# Designing an antibody Fv against a charged surface of ORF51

The Fv covers a highly charged surface of ORF51, a protein from Nitrosopumilaceae spindle-shaped virus. The site consists mostly of loops, where clusters of glutamate and aspartate alternate with lysines, plus a few strand and helix residues.

Target sequence: MNLQEIENCIIAVKPTMKEEFQAHFLRAICESENFEDSKPNIQKRMMELYPTKIGYNWASCPVWKAVLNKQCPSKEKLFSFDKKTKVYKMNNDEPITEAQREKLIGLVRDLLK

Starting design: VH: EVQLVQSGAEVKKPGASVKVSCKASGYTITNYNMYWVRQAPGQGLEWIGEIYLRYDYINFNEKFKSRATLTVDTSTSTAYLELSSLRSEDTAVYYCARGNGGAYWGQGTLVTVSS VL: DIQMTQSPSSLSASVGDRVTITCKASQNIDDDLAWFQQKPGKAPKGLIRSADSLRSGVPSRFSGSGSGTDFTLTISSLQPEDFATYYCQQTSSDEDTFGQGTKVEIK

This is the structural model for those sequences.
Amino acid sequence: MNLQEIENCIIAVKPTMKEEFQAHFLRAICESENFEDSKPNIQKRMMELYPTKIGYNWASCPVWKAVLNKQCPSKEKLFSFDKKTKVYKMNNDEPITEAQREKLIGLVRDLLK
Amino acid sequence: EVQLVQSGAEVKKPGASVKVSCKASGYTITNYNMYWVRQAPGQGLEWIGEIYLRYDYINFNEKFKSRATLTVDTSTSTAYLELSSLRSEDTAVYYCARGNGGAYWGQGTLVTVSS
Amino acid sequence: DIQMTQSPSSLSASVGDRVTITCKASQNIDDDLAWFQQKPGKAPKGLIRSADSLRSGVPSRFSGSGSGTDFTLTISSLQPEDFATYYCQQTSSDEDTFGQGTKVEIK
């Protein structure tokens, strides 16, 4: 996916109480070094972002990946899971600069406004 | 812009080794796996192996495991395939490709093994 | 290792035809399947990943479907530039494997 397609996918996420989990998953990935991380690290970061949330154990990274991919207007999937390395990865074809990272994080924060 | 540029064609004798280079530009080479594929004349694609330095992951098609070496020089942003004990059936075009669904491929390197 | 079997090995079709190519895995690979196009003398080009995810810049007449063991690539209205060989590739196991290829010839 190019950067514009990724932005459009984030903007298309529907704001609901369950979308808080999707927004936190998105933020954890956008904050990770290479827009990829393992399930334990993603869940740890999501708990740090929302420490008072009851029910983080209701869903797992496969569920958040699937919901976000379904909501994305692009024909490409926003996220993939690599069975060899056990990481969830944003499907960015081009490198994302630090300025672009901050823009994506800003879009993710806007989902909860 | 992402590009993969491979080294030039090579002619080798049976029993020799060849080292094919693949220079990556437009991204950090360690952030994606690099895989290698070959295609013998008139034949299909054959996966050789892959290297993903970020995760210390290297794996090979069992057919090549004893003869193939995959390396990456991060200072030059260049991946290498070395294939030893060459045979005439190793005559092929060798490709490097970046993972994530094969978005970027090198132009190919013809290796000819002849006696 | 996982064997990938493509059908047919070759086909001839006219411009505007609907073309379907199938790929069968010897075991479950979930959706870990990619489709590639290769024209003579060129490197392969990625069309689809994750069974049905169309890559950016690939025409919308291309689509992929399937999961588990049975997968299809469909060209809804064949164009002259679609004359090529098509390959599937599984990435579910540590040893990736390609299908043997399907050559599409235009009548």

Numbering runs sequentially along each chain rather than following an antibody scheme, and binder residues are marked VH or VL. All structures and outcomes here come from computational prediction, and none has been checked by experiment.

Initially, VH covers target E33, N34 and E36, VL covers target K75 to K77 and K83, and both reach target K84 and D93. Each variant is compared with the working design, the best so far, and its replacements are kept only if it ranks higher.

## 1. VH N31H

VH N31H leaves predicted affinity about the same. Like asparagine, histidine rests against target N34 and hydrogen bonds to it through both backbone and side chain, so the ring appears to do the amide's job.

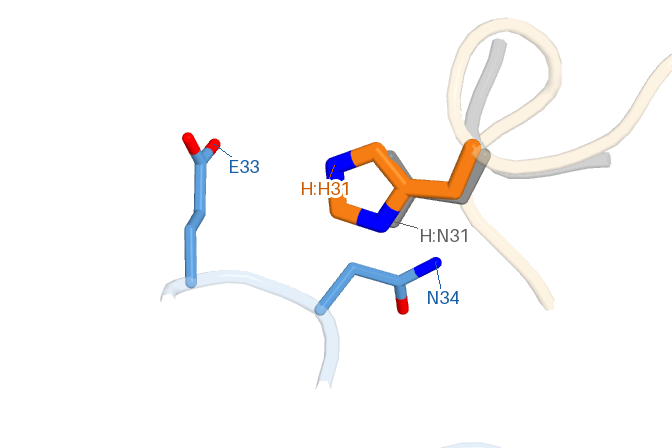
VH N31H beside target E33 and N34, with the old side chain gray, the new one orange and target residues blue. Here and below, any dashes link polar atoms that lie close in one sampled model; the text follows the consensus of the predictions, so the two can differ.

## 2. VH G26N, VL R49I and VL T91I

Combining VH G26N, VL R49I and VL T91I gives a far poorer predicted binder, with no reliable placement on the target. VH G26 and VL T91 only graze the target, whereas framework residue VL R49 forms a salt bridge to target E76 and a hydrogen bond to N91. Isoleucine can supply neither, making this replacement the likeliest cause.

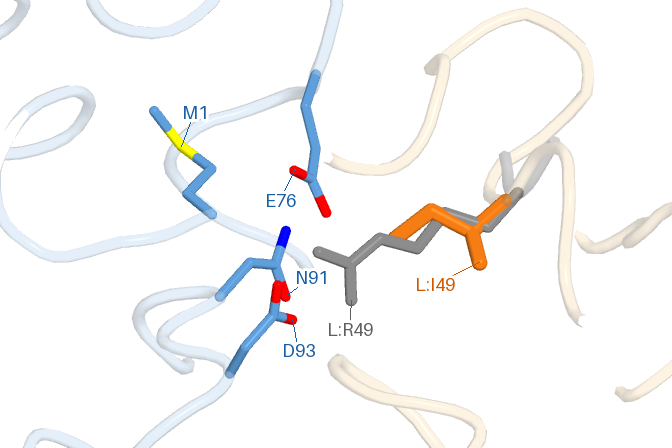
VL R49I with target M1, E76, N91 and D93.

## 3. VH Y104R, VL S53K and VL R55I

With VH Y104R, VL S53K and VL R55I, the variant ranks far lower, and its pose is uncertain. In the working design, VH Y104 hydrogen bonds to target E94, VL S53 bonds to the backbone of target K77, and VL R55 pairs with target D93. Disturbing any of these could contribute.

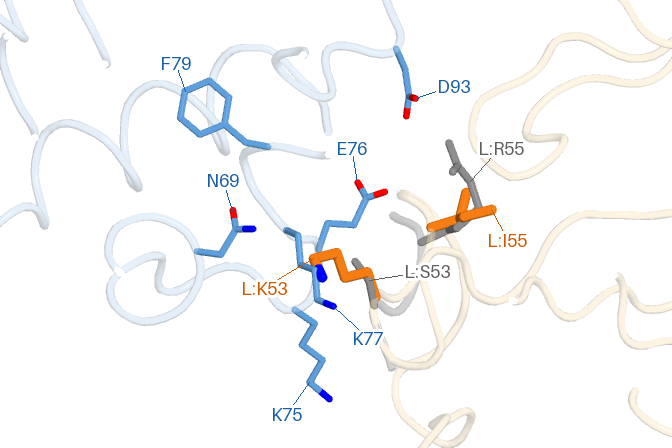
VL S53K and VL R55I, overlaid on the earlier pose, with target N69, K75, E76, K77, F79 and D93.

## 4. VH Y32H, VH Y57W and VL D32Q

VH Y32H, VH Y57W and VL D32Q sharply decrease predicted affinity. The original tyrosines lie against target K89 and K84 respectively, and the aspartate pairs with target K83. All three replacements alter a lysine's partner, but without a dependable pose their effects remain unclear.

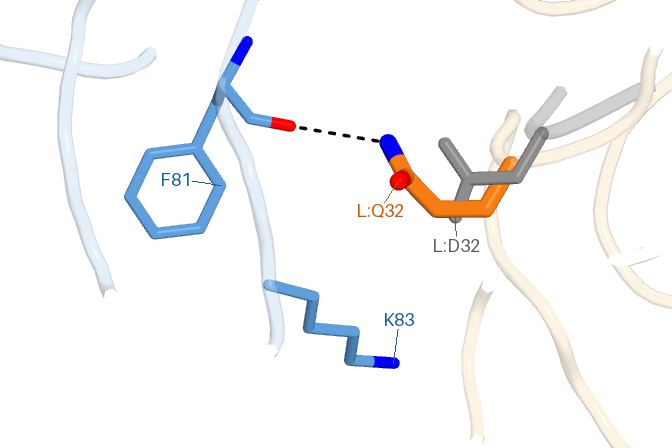
VL D32Q near target F81 and K83.

## 5. VH Y57K and VH A103K

VH Y57K with VH A103K increases predicted affinity, and both enter the working design. At VH 103, in CDR-H3, alanine hardly reaches target D93, while lysine lies against it and forms a salt bridge. VH 57 still contacts target K84, and VH N100 gains contact with target K89. Better reach toward the aspartate plausibly explains the gain, although neither replacement is isolated.

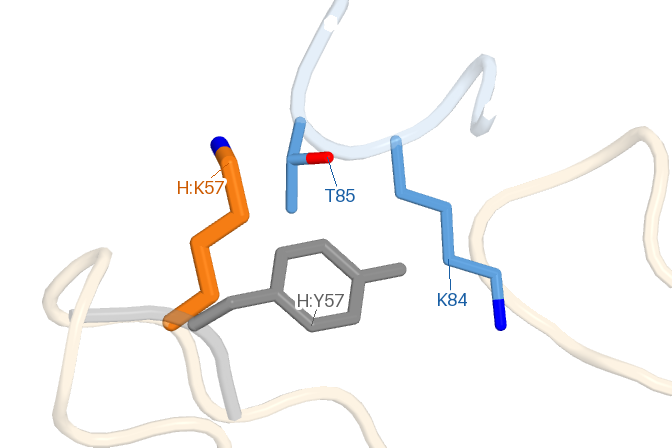
VH Y57K beside target K84 and T85.

## 6. VH G26W, VH N31H and VH Y52H

The variant carrying VH G26W, VH N31H and VH Y52H outperforms in silico and becomes the working design. VH H31 now hydrogen bonds to target E33 as well as N34, and VH V2 gains a backbone hydrogen bond to target E94. VH W26 only brushes target P95, as glycine does, and VH H52 loses most of tyrosine's contact with target T85. Since VH N31H alone is neutral in variant 1, credit stays with the combination.

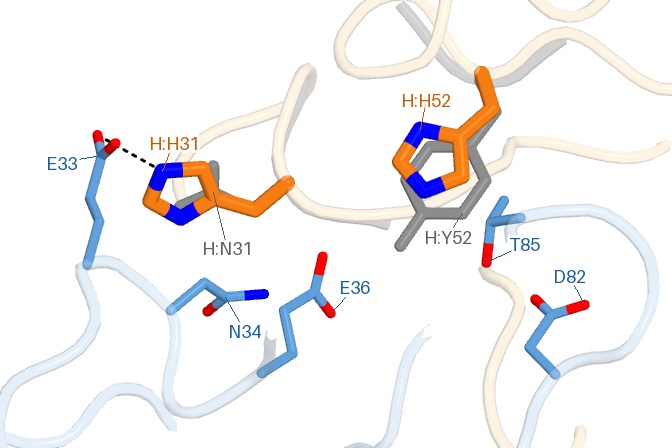
VH N31H and VH Y52H with target E33, N34, E36, D82 and T85.

## 7. VL R49M and VL D96T

VL R49M plus VL D96T ranks far lower. Methionine gives up arginine's bonds to target E76 and N91, while threonine, in CDR-L3, loses the salt bridge to target K84. Both neutral side chains make only marginal contact, suggesting that at least one of these charge pairs matters greatly.

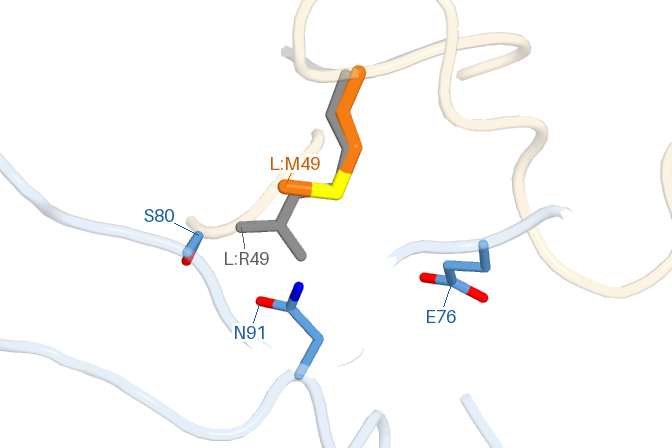
VL R49M with target E76, S80 and N91.

## 8. VH Y104V and VL R55L

With VH Y104V and VL R55L, predicted affinity decreases. Valine loses tyrosine's contact with target D93 and its hydrogen bond to E94, and leucine loses arginine's salt bridges to target E76 and D93. New bonds elsewhere, including VH K103 pairing with target E76, apparently cannot compensate.

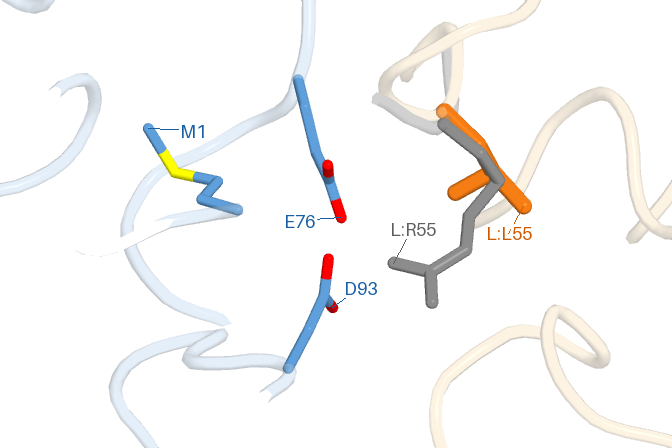
VL R55L with target M1, E76 and D93.

## 9. VH H31Y

VH H31Y ranks level with the working design, so histidine stays. Tyrosine loses the side-chain hydrogen bond to target N34 but preserves the backbone one, along with the bond to target E33 and packing against both. This CDR-H1 position seems to accept several polar side chains.

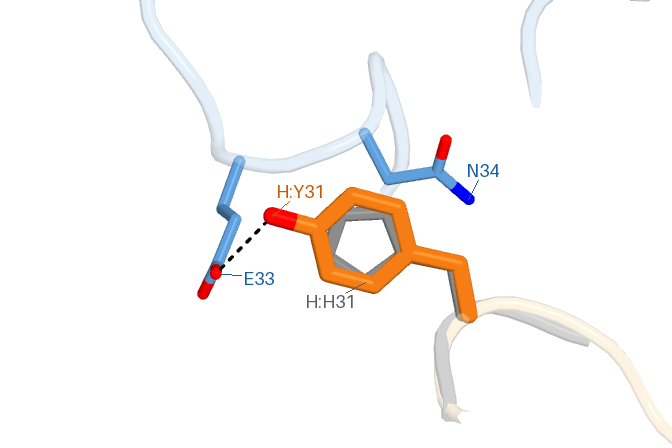
VH H31Y beside target E33 and N34.

## 10. VL S50K

VL S50K makes a poorer predicted binder. Serine, in CDR-L2, just grazes target K77, whereas lysine reaches target S80 and hydrogen bonds to the F81 backbone. These added contacts do not explain the decline, though positive charge near target K77 may be unfavorable.

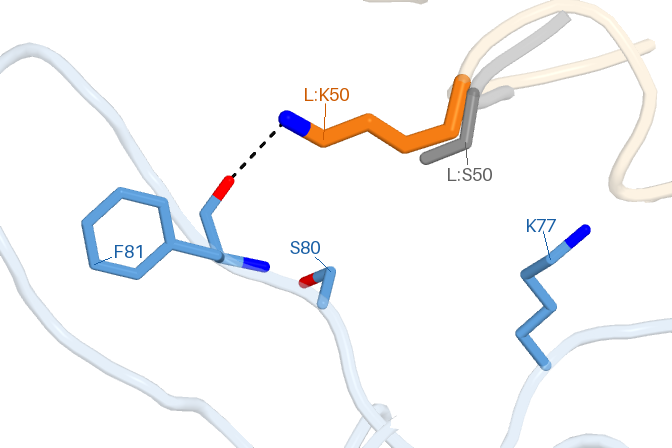
VL S50K with target K77, S80 and F81.

## 11. VH Y32M and VH Y55F

VH Y32M with VH Y55F underperforms badly in silico and yields no trustworthy pose. Methionine removes the ring that lies against target K89. Phenylalanine could still cover target T85 and V87 but lacks the hydroxyl that bonds to target E36. Either loss may be responsible.

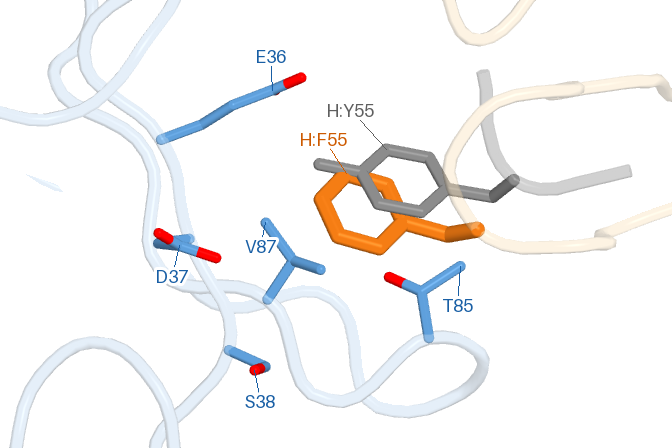
VH Y55F with target E36, D37, S38, T85 and V87.

## 12. VH Y32L and VH R54G

Under VH Y32L and VH R54G, predicted affinity decreases steeply. Neither new residue holds a steady contact, so packing against target K89 and salt bridges to target E33 and E36 disappear. VH H31 also loses hydrogen bonds, suggesting that the grip on this acidic loop loosens more widely.

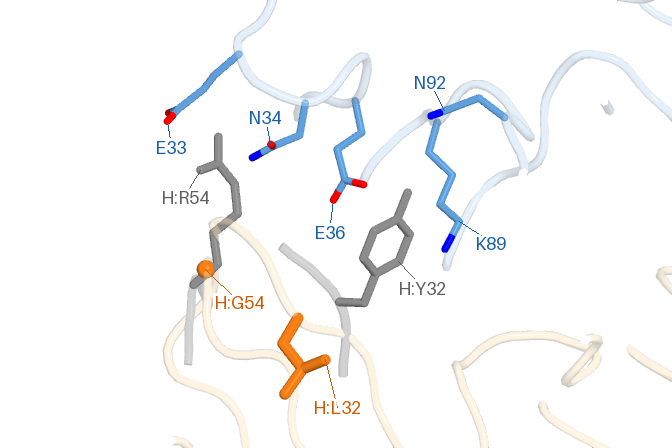
VH R54G and VH Y32L with target E33, N34, E36, K89 and N92.

## 13. VL S53G

VL S53G gives a better predicted binder and joins the working design. Serine's hydrogen bond to the target K77 backbone disappears, as does the salt bridge from VL D31 to that lysine. However, neighboring VL L54 gains a backbone-to-backbone hydrogen bond with target K75. Glycine's flexibility may let CDR-L2 settle more favorably against this loop.

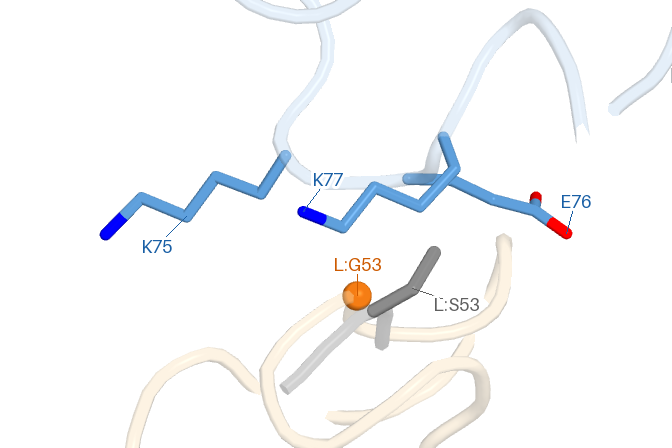
VL S53G beside target K75, E76 and K77.

## 14. VH K103Y

VH K103Y makes little difference to the ranking, and lysine is retained. Tyrosine trades the salt bridge with target D93 for a hydrogen bond to target E76 while resting against both. Reaching these acids with a polar side chain may matter more here than carrying a charge.

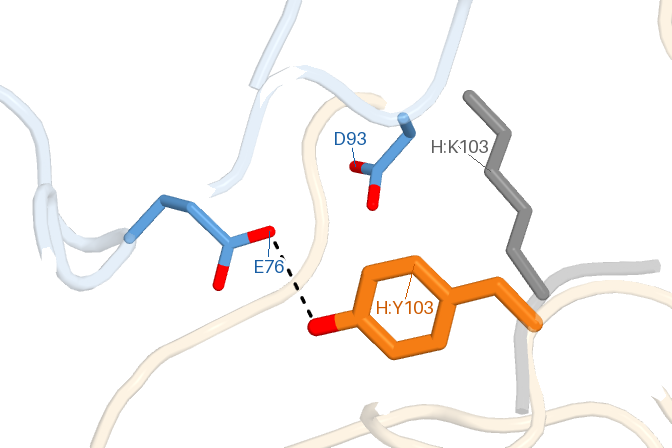
VH K103Y with target E76 and D93.

## 15. VH N100D, VL S92Q and VL S93W

Together, VH N100D, VL S92Q and VL S93W rank far lower. VH 100 loses its hydrogen bond to target N91 and puts negative charge close to target D93. VL 92 touches target K83 but no longer bonds to it, while VL 93 gains a backbone bond to target K84. Charge repulsion is a plausible cause, though it is not tested alone.

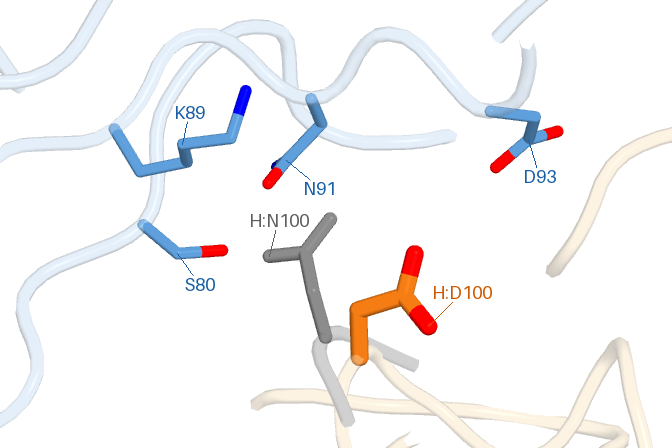
VH N100D with target S80, K89, N91 and D93.

## 16. VL D32Q and VL D52G

The pair VL D32Q and VL D52G underperforms in silico. Salt bridges to target K83 and K77, respectively, are lost. Glutamine instead hydrogen bonds to the target backbone at F81 and K83, but the lysines appear better served by acidic partners.

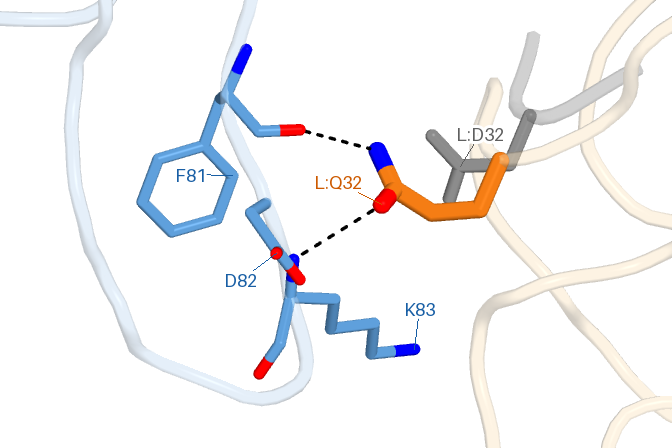
VL D32Q with target F81, D82 and K83.

## 17. VH Y27I and VL R49L

VH Y27I with VL R49L is a much poorer predicted binder. Isoleucine preserves contact with target P95, whereas leucine loses the bonds to target E76 and N91. Every hydrophobic replacement of VL R49 accompanies a large decline, which implicates the arginine even though it is never changed alone.

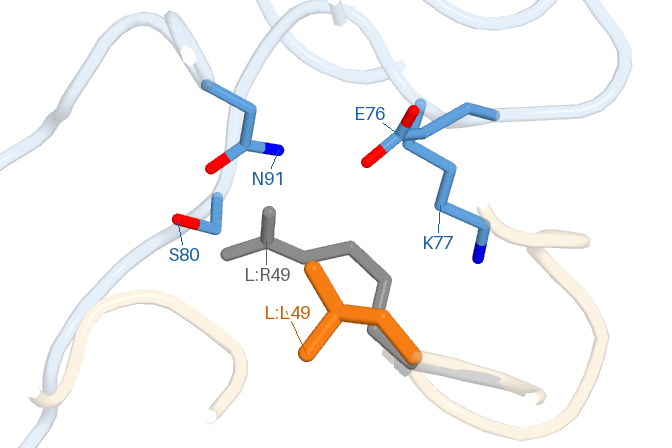
VL R49L with target E76, K77, S80 and N91.

## The final design and what ORF51 wants

The best design is variant 13, which ranks far above the start and carries VH G26W, N31H, Y52H, Y57K and A103K together with VL S53G.

Final design: VH: EVQLVQSGAEVKKPGASVKVSCKASWYTITHYNMYWVRQAPGQGLEWIGEIHLRYDKINFNEKFKSRATLTVDTSTSTAYLELSSLRSEDTAVYYCARGNGGKYWGQGTLVTVSS VL: DIQMTQSPSSLSASVGDRVTITCKASQNIDDDLAWFQQKPGKAPKGLIRSADGLRSGVPSRFSGSGSGTDFTLTISSLQPEDFATYYCQQTSSDEDTFGQGTKVEIK

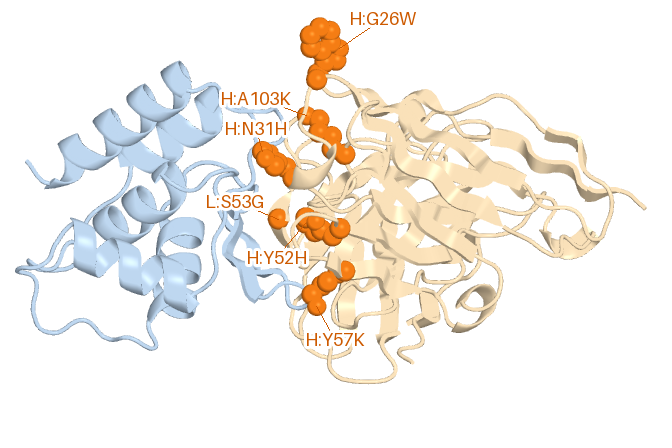
The final complex, with the target pale blue, the binder pale orange and side chains that differ from the start as orange spheres.

The predictions favor matching charge patch by patch. Arginines at VL 49, VL 55 and VH 54 serve the acidic groups of target E76, D93, E33 and E36. Aspartates at VL 52, 32 and 96 meet target K77, K83 and K84 respectively. Tyrosines at VH 32, 55 and 104 combine ring packing with hydrogen bonding. Most of this evidence comes from grouped replacements, so individual contributions remain inferred.

The predictions also favor a long polar side chain, lysine or tyrosine, at VH 103, and small residues in CDR-L2, with serine at VL 50 and glycine at VL 53. VH 31 tolerates asparagine, histidine or tyrosine. They argue against making the interface arginines hydrophobic, neutralizing the aspartates that face lysines, and placing like charges together, as with aspartate at VH 100 or lysine at VL 50.